A binder for this DUF4364 family protein from Bacillota faces a mixed surface, largely helical, on which hydrophobic side chains lie close to charged and polar ones. The chemical problem is to cover the nonpolar groups without leaving their polar neighbours short of partners. All structures and binding outcomes described here are computed predictions, and none has been measured.

Target sequence: MIHDENTNNKLLVLFVLEKLEMPVSEDLLLEMCSIDNNWIPYLYCKQVINEIIQSGLATKISSQSSRTPLVSLTSDGRICLAHFYNDIPLSTQDEVKEFVKQHRINYRKKQEFISDYFKNNDGSYTVSLKIMEVTQTLIDLKLVVATRAIATSIAANWNEKAPEVYRMLYEQLVEN

Starting binder, an 80-residue minibinder: VRDPARARELIRILMERGKLHIEIVLTSAGLQLRLYLYDDSPENEDLFVELVSLRSGEDEETVRRQRREEYRRMAEILEQ

A model of the two together, with the target as the first chain:
């Protein structure tokens, strides 16, 4: 499908969010897409970020690891990106993947165990647990829990428990 | 899940092709899998539709209809 420039910019930002595999501040997202890589002019990028949040393709969340709200892809944003994935030019996809790969090398090892949690509108907490390999996410778990204390405990234990959880899930879902 | 062995094989194939993203959501109500297909080639779409059908219990034509409605809804949201 052919889209206008603004729609293409929305898809690009959704793709960047998906490839980052983690929530990021709006300022960092602007820096990545406009300043660092010149994919989208700054003012258009700021407008697009606000539009995807307004339309529910992305959302602002509170995180223990950040003093400012972070931008995260929603399930609708993932559905949208999945349906229109091939409308993103391959050269652009490659540029984003290479940038994200370089960024991860600076902060992460080959396999990384990522945990964070954020408060939902209803007062519950979502714990995000990921196992990342340089080129892809191996596991992306979301746990909804009632309290911050439970969320904190799960997130703190992830580094130690992630390999066994991966093996158990793989055995149950793929091999068994 | 109807025919779990076939469903696991389809997951393996699509993940090996790099076209399937899986979110696993654990709630007090139980385990939920959210599946996303990142490539709409006819071959991958057919495998994905079969996978969703096996997991939901709905027939493949119903799954295809639901995906078309989802596509329209997302296109509308994206273009506003």
């Amino acid at each position: 499908m052919i889209h206008d420039e603004n729609t293409n910019n929305k898809l690009l930002v959704l793709f960047v969010l998906e490839k980052l595999e983690m929530p990021v501040s709006e300022d960092l997202l602007l820096e990545m897409c406009s300043i660092d890589n010149n994919w989208i002019p700054y003012l258009y990028c700021k407008q697009v970020i606000n539009e995807i949040i307004q339309s529910g393709l992305a959302t602002k969340i509170s995180s223990q690891s950040s003093r400012t709200p972070l931008v995260s892809l929603t399930s609708d944003g993932r559905i949208c990106l999945a349906h229109f994935y091939n409308d993103i030019p391959l050269s652009t996809q490659d540029e984003v993947k290479e940038f994200v790969k370089q960024h991860r090398i600076n902060y992460r090892k080959k396999q990384e165990f990522i945990s964070d949690y954020f408060k939902n509108n209803d007062g519950s907490y979502t714990v995000s647990l990921k196992i990342m390999e340089v080129t892809q996410t191996l596991i992306d778990l979301k746990l909804v829990v009632a309290t911050r204390a439970i969320a904190t405990s799960i997130a703190a234990n992830w580094n130690e428990k992630a390999p066994e959880v991966y093996r158990m899930l793989y055995e149950q879902l793929v091999e068994n | 899940v109807r025919d779990p062995a076939r469903a696991r094989e389809l997951i393996r194939i699509l993940m090996e092709r790099g076209k399937l993203h899986i979110e696993i959501v654990l709630t007090s109500a139980g385990l939920q899998l959210r599946l996303y297909l990142y490539d709409d080639s006819p071959e991958n779409e057919d495998l994905f539709v079969e996978l969703v059908s096996l997991r939901s219990g709905e027939d493949e034509e119903t799954v295809r209809r639901q995906r078309r409605e989802e596509y329209r809804r997302m296109a509308e949201i994206l273009e506003q």

Every edit is made in the binder and compared with the incumbent, the best design up to that point. The starting binder is the first incumbent.

## Trial 1

Ala75→Pro + Leu78→Val causes a large fall in predicted affinity. In the incumbent's third helix, Ala75 rests on target Phe84, while Leu78 sits among target Thr7, Lys10, Leu11, Cys80 and Phe84. The variant cannot be placed reliably on the target. Proline may disrupt the helix and valine may underfill the pocket, but their effects are not separated.

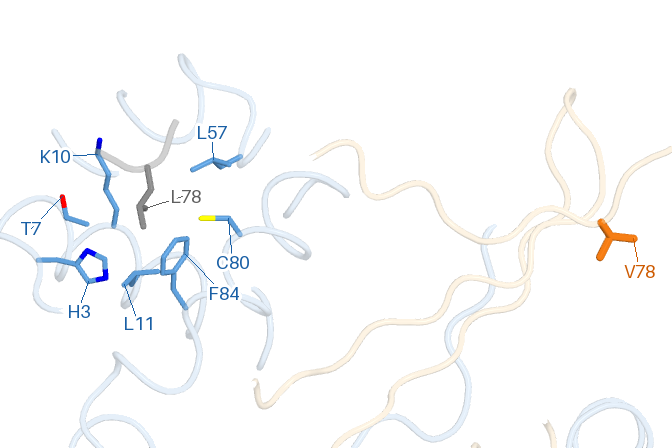
Leu78→Val near target Lys10, Leu11 and Phe84, with the variant overlaid on the earlier pose, the old side chain gray, the new one orange and target residues blue. Throughout, dashed lines are the polar contacts of just the one model drawn; the text goes by what most predictions agree on, which may be fewer bonds.

## Trial 2

Relative to the incumbent, Arg67→Asp + Leu78→Pro is predicted to bind far worse. Again, no dependable bound arrangement emerges. Binder Arg67 only grazes target His83, whereas Leu78 fills a pocket and hydrogen-bonds through its backbone to target Lys10. A proline that distorts this helix end is therefore the likelier cause.

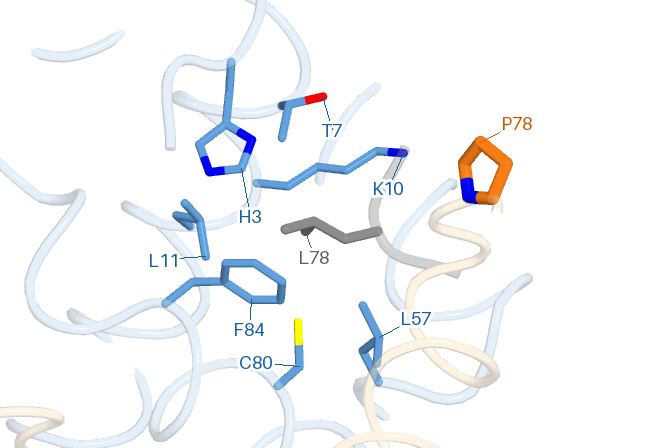
Leu78→Pro near target Lys10, Leu11 and Phe84, with the variant overlaid on the earlier pose.

## Trial 3

For the binder carrying Ala75→Leu + Leu78→Ile, predicted association is favored over the incumbent. Leu75 keeps target Phe84 and also reaches target Met1. Ile78 gives up Phe84 but retains the rest of its pocket and the backbone bond. Broader hydrophobic coverage plausibly explains the gain, which comes despite a lost salt bridge between binder Glu23 and target Arg78. Both edits are carried forward.

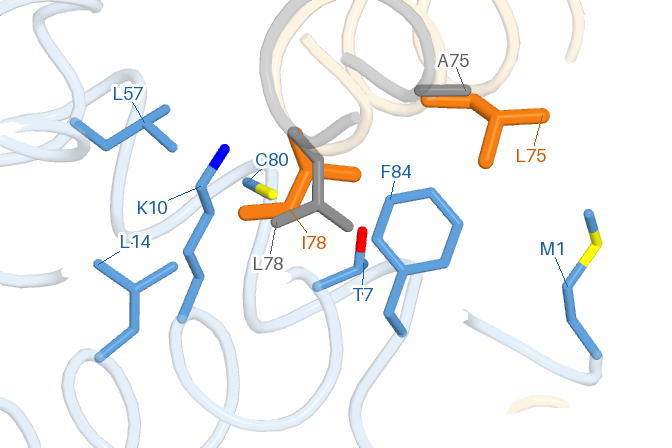
Leu78→Ile + Ala75→Leu, with target Met1, Lys10, Cys80 and Phe84.

## Trial 4

Ala7→Leu + Asp40→Phe lowers predicted affinity. Binder position 7, in the first helix, makes no lasting target contact in either form. In the loop after the second strand, Asp40 hydrogen-bonds to target Asn86, whereas Phe40 lies against target Ala82 and His83. The new packing apparently does not repay the lost bond, even with a negative charge removed from beside target Asp87.

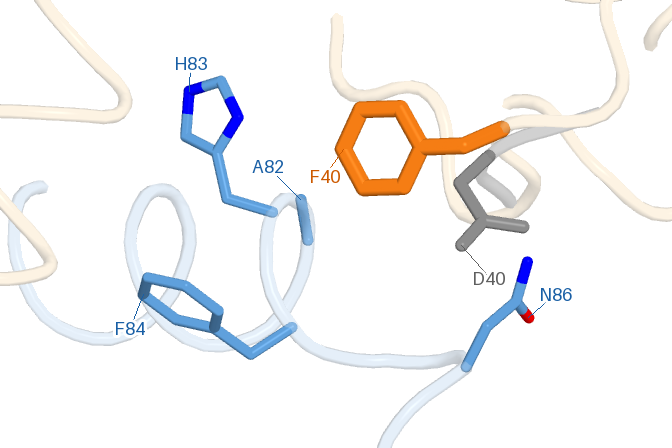
Asp40→Phe, with target Ala82, His83 and Asn86.

## Trial 5

Against the incumbent, Asp39→Gly + Ser41→Asp + Tyr71→Lys is expected to bind better. Gly39 exchanges a hydrogen bond to target Asn86 for a backbone-to-backbone bond with target Ala82, perhaps helped by glycine's flexibility. Asp41 comes just within reach of Asn86. In the third helix, Lys71 lies against target His83 and Phe84 as tyrosine did, and Ile78 now also meets target Leu57. No single edit can be credited, and all three are kept.

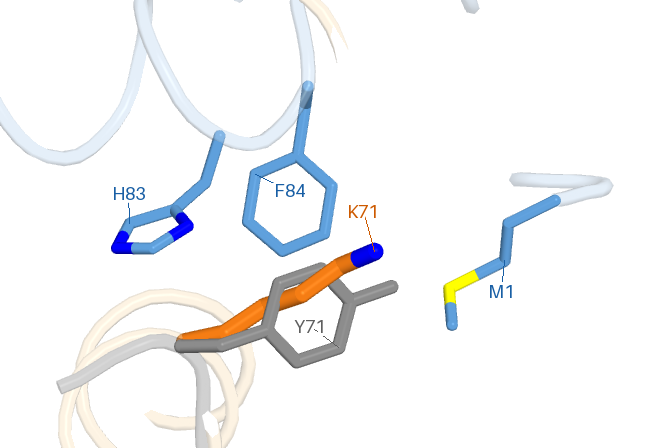
Tyr71→Lys, with target Met1, His83 and Phe84.

## Trial 6

With Arg67→Tyr + Ile77→Phe, modelled association is disfavored relative to the incumbent. Tyr67 sits more fully against target His83, and Phe77 keeps isoleucine's contact with target Leu57. Elsewhere, binder Met15 loses target Gln136 and Leu138, and binder Tyr38 stops packing against target Arg78. The bulkier rings may disturb the overall fit, although their own contacts do not explain the decline.

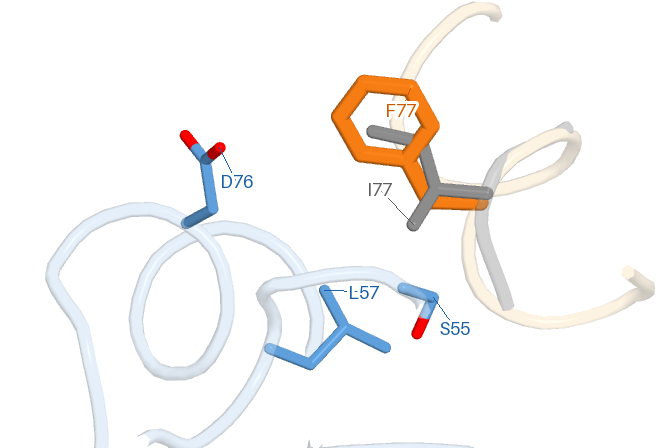
Ile77→Phe, with target Ser55, Leu57 and Asp76.

## Trial 7

Glu23→Thr + Tyr38→Arg leaves predicted affinity about level. In the first strand, Thr23 touches target Arg78, shedding both a salt bridge to target Lys142 and a repulsion from target Asp140. The loop residue Tyr38 hydrogen-bonds to target Glu18 and Arg78; Arg38 instead forms a salt bridge with Glu18 and stays against target Tyr85, but approaches the like charge of target Lys19. The binder shifts, gains and losses seem to cancel, and the incumbent stays.

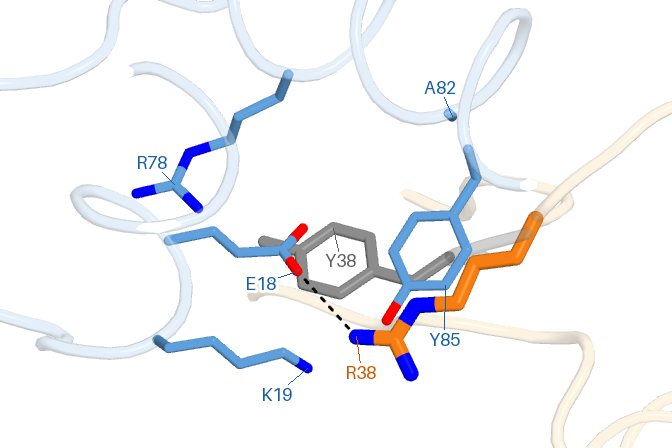
Tyr38→Arg, with target Glu18, Lys19, Arg78 and Tyr85.

## Trial 8

Compared with the incumbent, Lys19→Arg + Ile24→Pro is predicted to bind better. Binder Lys19 only brushes target Tyr85, whereas Arg19 hydrogen-bonds to target Asn86. Ile24 pairs its backbone with target Asp140 and Lys142 and packs against target Leu141 and Leu169. Proline, which lacks a backbone NH, keeps none of this. Meanwhile, binder Arg34 gains a hydrogen bond to target Ser75, and the Gln80 backbone gains one to target Lys10. These bonds on the helical face may outweigh the lost strand pairing. Both edits are adopted.

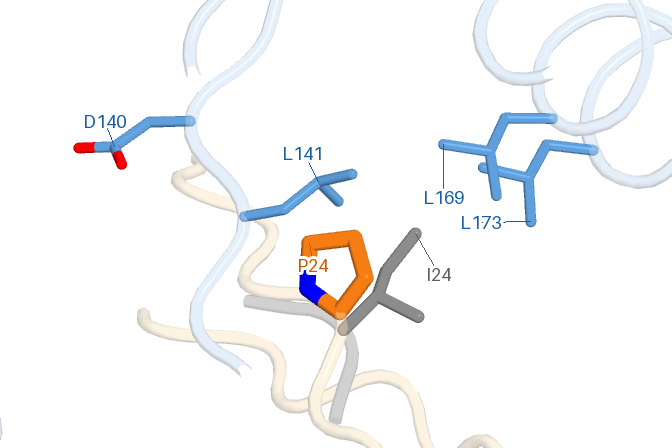
Ile24→Pro, with target Asp140, Leu141, Leu169 and Leu173.

## Trial 9

For the binder carrying Pro24→Asn + Lys71→Arg, computed association is on par with the incumbent. Asn24, like proline, has no persistent target contact, which suggests that proline itself is not essential. Arg71 covers target His83 and Phe84 much as lysine does. Neither edit is retained.

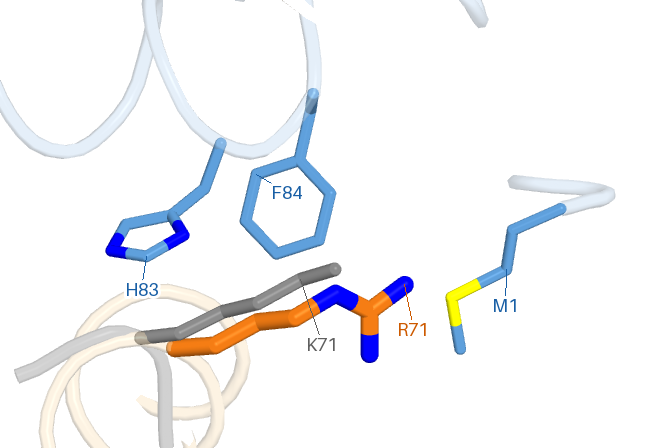
Lys71→Arg, with target Met1, His83 and Phe84.

## Trial 10

Arg8→Leu + Ile11→Phe + Val25→Ala produces no clear change in predicted affinity. Binder positions 8 and 11, in the first helix, have no stable target contact before or after, and Ala25 in the first strand merely skims target Gln172. Binder Glu23 regains its salt bridge to target Arg78 while Gln80 loses its bond to target Lys10. The edited positions appear peripheral, and the incumbent stands.

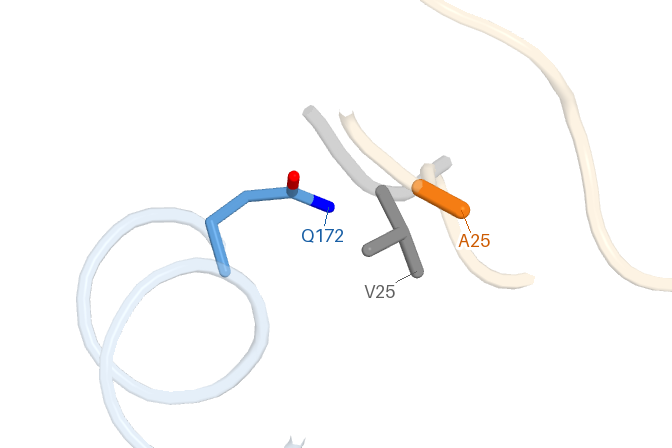
Val25→Ala beside target Gln172, with the old binder overlaid on the new pose.

## Trial 11

Relative to the incumbent, Pro24→Ile + Arg34→Asn + Arg67→Trp is expected to bind worse. Ile24 restores the backbone pairing with target Asp140 and Lys142, and Trp67 rests on target His83. However, the shorter Asn34 in the second strand no longer bonds to target Ser75, nor does binder Tyr36, and binder Glu23 again nears the like charge of Asp140. Regaining the strand pairing seems insufficient to offset these changes.

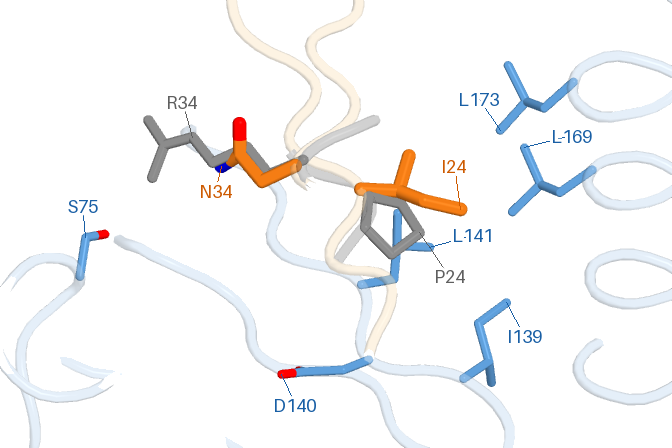
Pro24→Ile + Arg34→Asn, with target Ser75, Asp140, Leu141 and Leu169.

## Trial 12

With Arg34→Leu + Tyr38→Phe + Leu75→Gln, predicted association is strongly disfavored. Leu34 cannot hydrogen-bond to target Ser75. Phe38, lacking a hydroxyl, loses target Glu18 and Arg78 and keeps only a glancing contact with target Tyr85. Gln75 still meets target Met1 and Phe84, but sets a polar amide against them. The binder moves, and its Arg19 and Tyr36 also lose hydrogen bonds. Erosion of the polar network is a likely cause, though no edit is isolated.

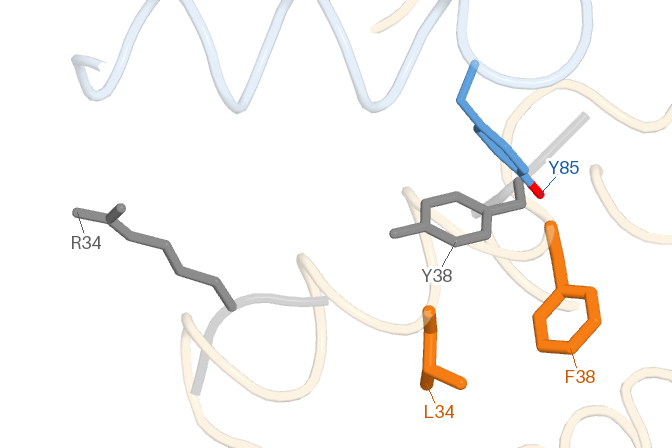
Tyr38→Phe + Arg34→Leu, with target Tyr85 and the old binder overlaid on the new pose.

## Trial 13

Arg19→Tyr + Ile22→Leu reduces predicted affinity. Tyr19 finds no regular partner to replace arginine's hydrogen bond to target Asn86, and position 22 in the first strand stays off the interface. The binder shifts, and its Tyr36 loses target Ser75. A long, flexible donor probably suits this loop position better than a ring.

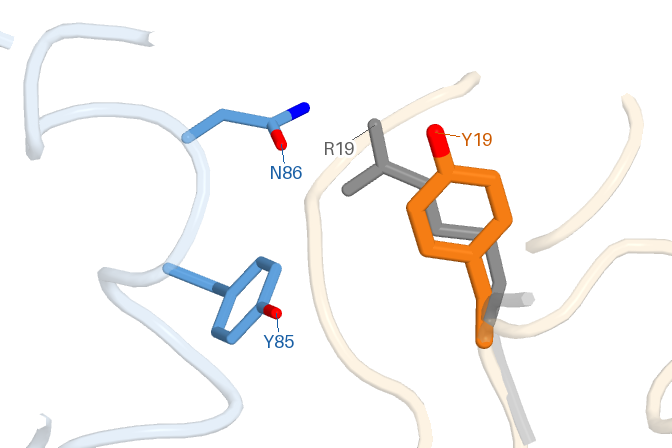
Arg19→Tyr, with target Tyr85 and Asn86.

## Trial 14

Against the incumbent, Leu26→Tyr + Gly39→Trp + Arg73→Ile is predicted to bind far worse. Tyr26 gains target Gln136, Trp39 adds target His83 while keeping the backbone bond to target Ala82, and Ile73 drops a marginal contact with target Asp76. The binder changes position, breaking the bonds from its Arg19 and Asp40 to target Asn86 and from its Tyr38 to target Arg78. The added bulk may pull the loop away from its polar partners.

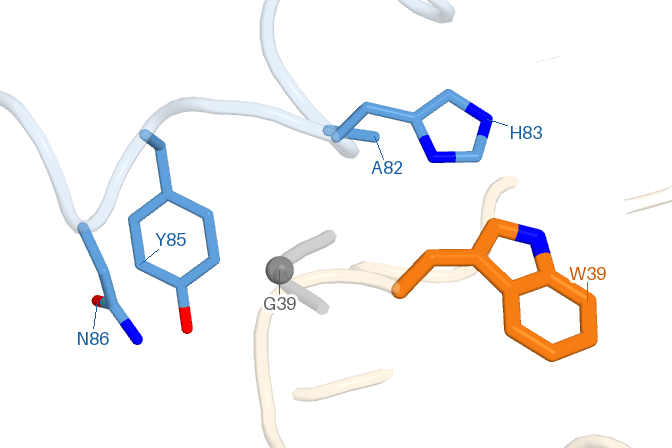
Gly39→Trp, with target Ala82, His83, Tyr85 and Asn86.

## Trial 15

For the binder carrying Leu37→Val + Glu70→Tyr, modelled association is heavily disfavored. In the third helix, Glu70 hydrogen-bonds to target His83 and packs against it and target Ile79. Tyr70 keeps Ile79 but bonds to target Asp76 instead. Val37, in the second strand, also loses a faint contact with His83. Leaving this histidine may be costly, although valine could also weaken the binder's own packing.

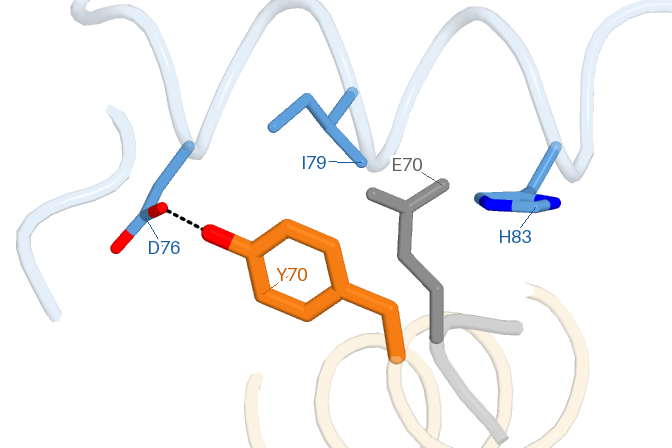
Glu70→Tyr, with target Asp76, Ile79 and His83.

## Trial 16

Arg55→Gln + Ile78→Leu leaves predicted affinity essentially unchanged. Binder position 55, in the second helix, is off the interface. Leu78 occupies the same pocket as isoleucine, touching target Phe84 in place of target Leu57 and preserving the backbone bond to target Lys10. The exchange appears even, and the incumbent is kept.

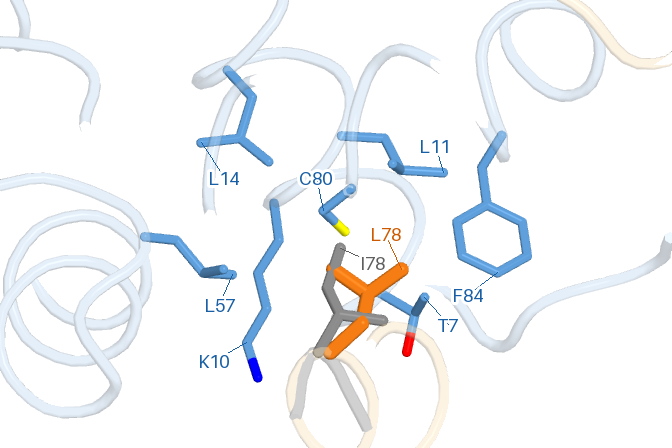
Ile78→Leu, with target Lys10, Leu11, Leu57 and Phe84.

## Trial 17

Relative to the incumbent, Thr27→Val + Ile78→Leu is expected to bind about the same. The binder's loop position 27 has no sustained target contact in either form. Although the binder shifts, Leu78 again trades target Leu57 for Phe84. This tolerance suggests that the gain in trial 3 owes more to Leu75 than to Ile78. Neither edit is adopted.

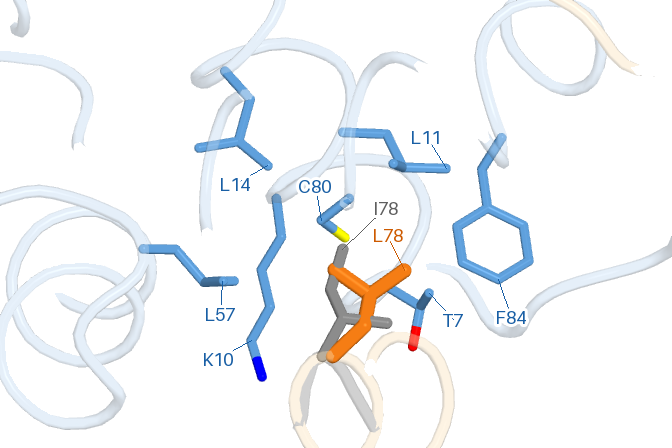
Ile78→Leu, with target Thr7, Leu57, Cys80 and Phe84.

## Trial 18

With Lys71→Arg + Ile78→Leu, predicted association matches that of the incumbent. Arg71 adds a hydrogen bond to the backbone of target His83, binder Tyr36 loses its bond to target Ser75, and Leu78 makes the same exchange as before. These differences seem to balance, and the incumbent remains.

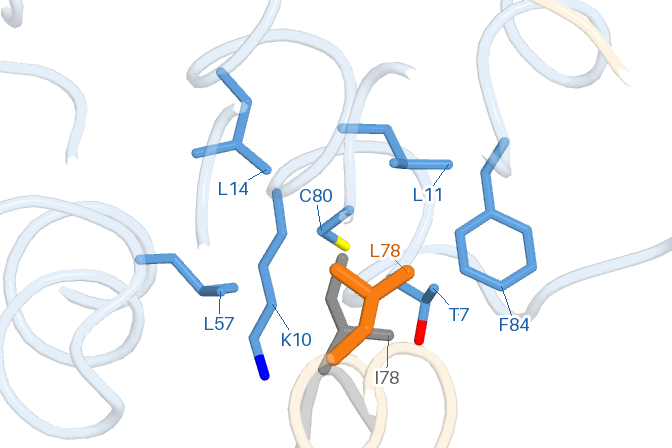
Ile78→Leu, with target Leu11, Leu14, Leu57 and Phe84.

## The resulting design

The best design is the one from trial 8, carrying Lys19→Arg + Ile24→Pro + Asp39→Gly + Ser41→Asp + Tyr71→Lys + Ala75→Leu + Leu78→Ile. It is predicted to bind far better than the starting binder, and its interface is modelled with confidence.

Final sequence: VRDPARARELIRILMERGRLHIEPVLTSAGLQLRLYLYGDDPENEDLFVELVSLRSGEDEETVRRQRREEKRRMLEIIEQ

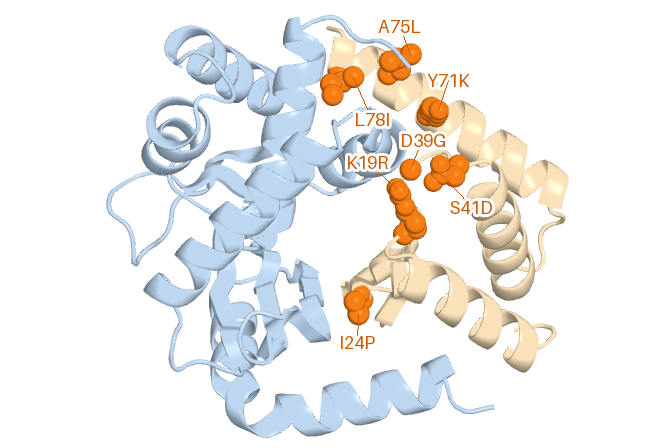
The whole complex, with the target pale blue, the binder pale orange and side chains that differ from the start as orange spheres.

## What the target wants

The predictions favor an intact third helix with aliphatic side chains on the target's hydrophobic patch. Binder position 78 takes isoleucine or leucine in the pocket around target Leu11 and Cys80. Binder Leu75 covers target Met1 and Phe84, Met74 lies on target Ile79 and Cys80, and Ile77 meets target Leu57. Alongside, target His83 is served by binder Glu70 and by lysine or arginine at position 71.

Around this core, the predictions favor hydrogen-bonding side chains: binder Arg34 and Tyr36 for target Ser75, and binder Arg19, Asp40 and Asp41 for target Asn86. Binder position 38 suits a polar partner for target Glu18, tyrosine or possibly arginine, and a small Gly39 sits well at target Ala82. Strand pairing with target Asp140 and Lys142 appears dispensable.

Because the edits come in groups, the cautions are inferences. The predictions disfavor proline in the third helix, aromatic replacements at binder positions 19, 39, 40, 67, 70 and 77, and the removal of hydrogen-bonding groups that face the target. Extra packing does not appear to help when it displaces those bonds.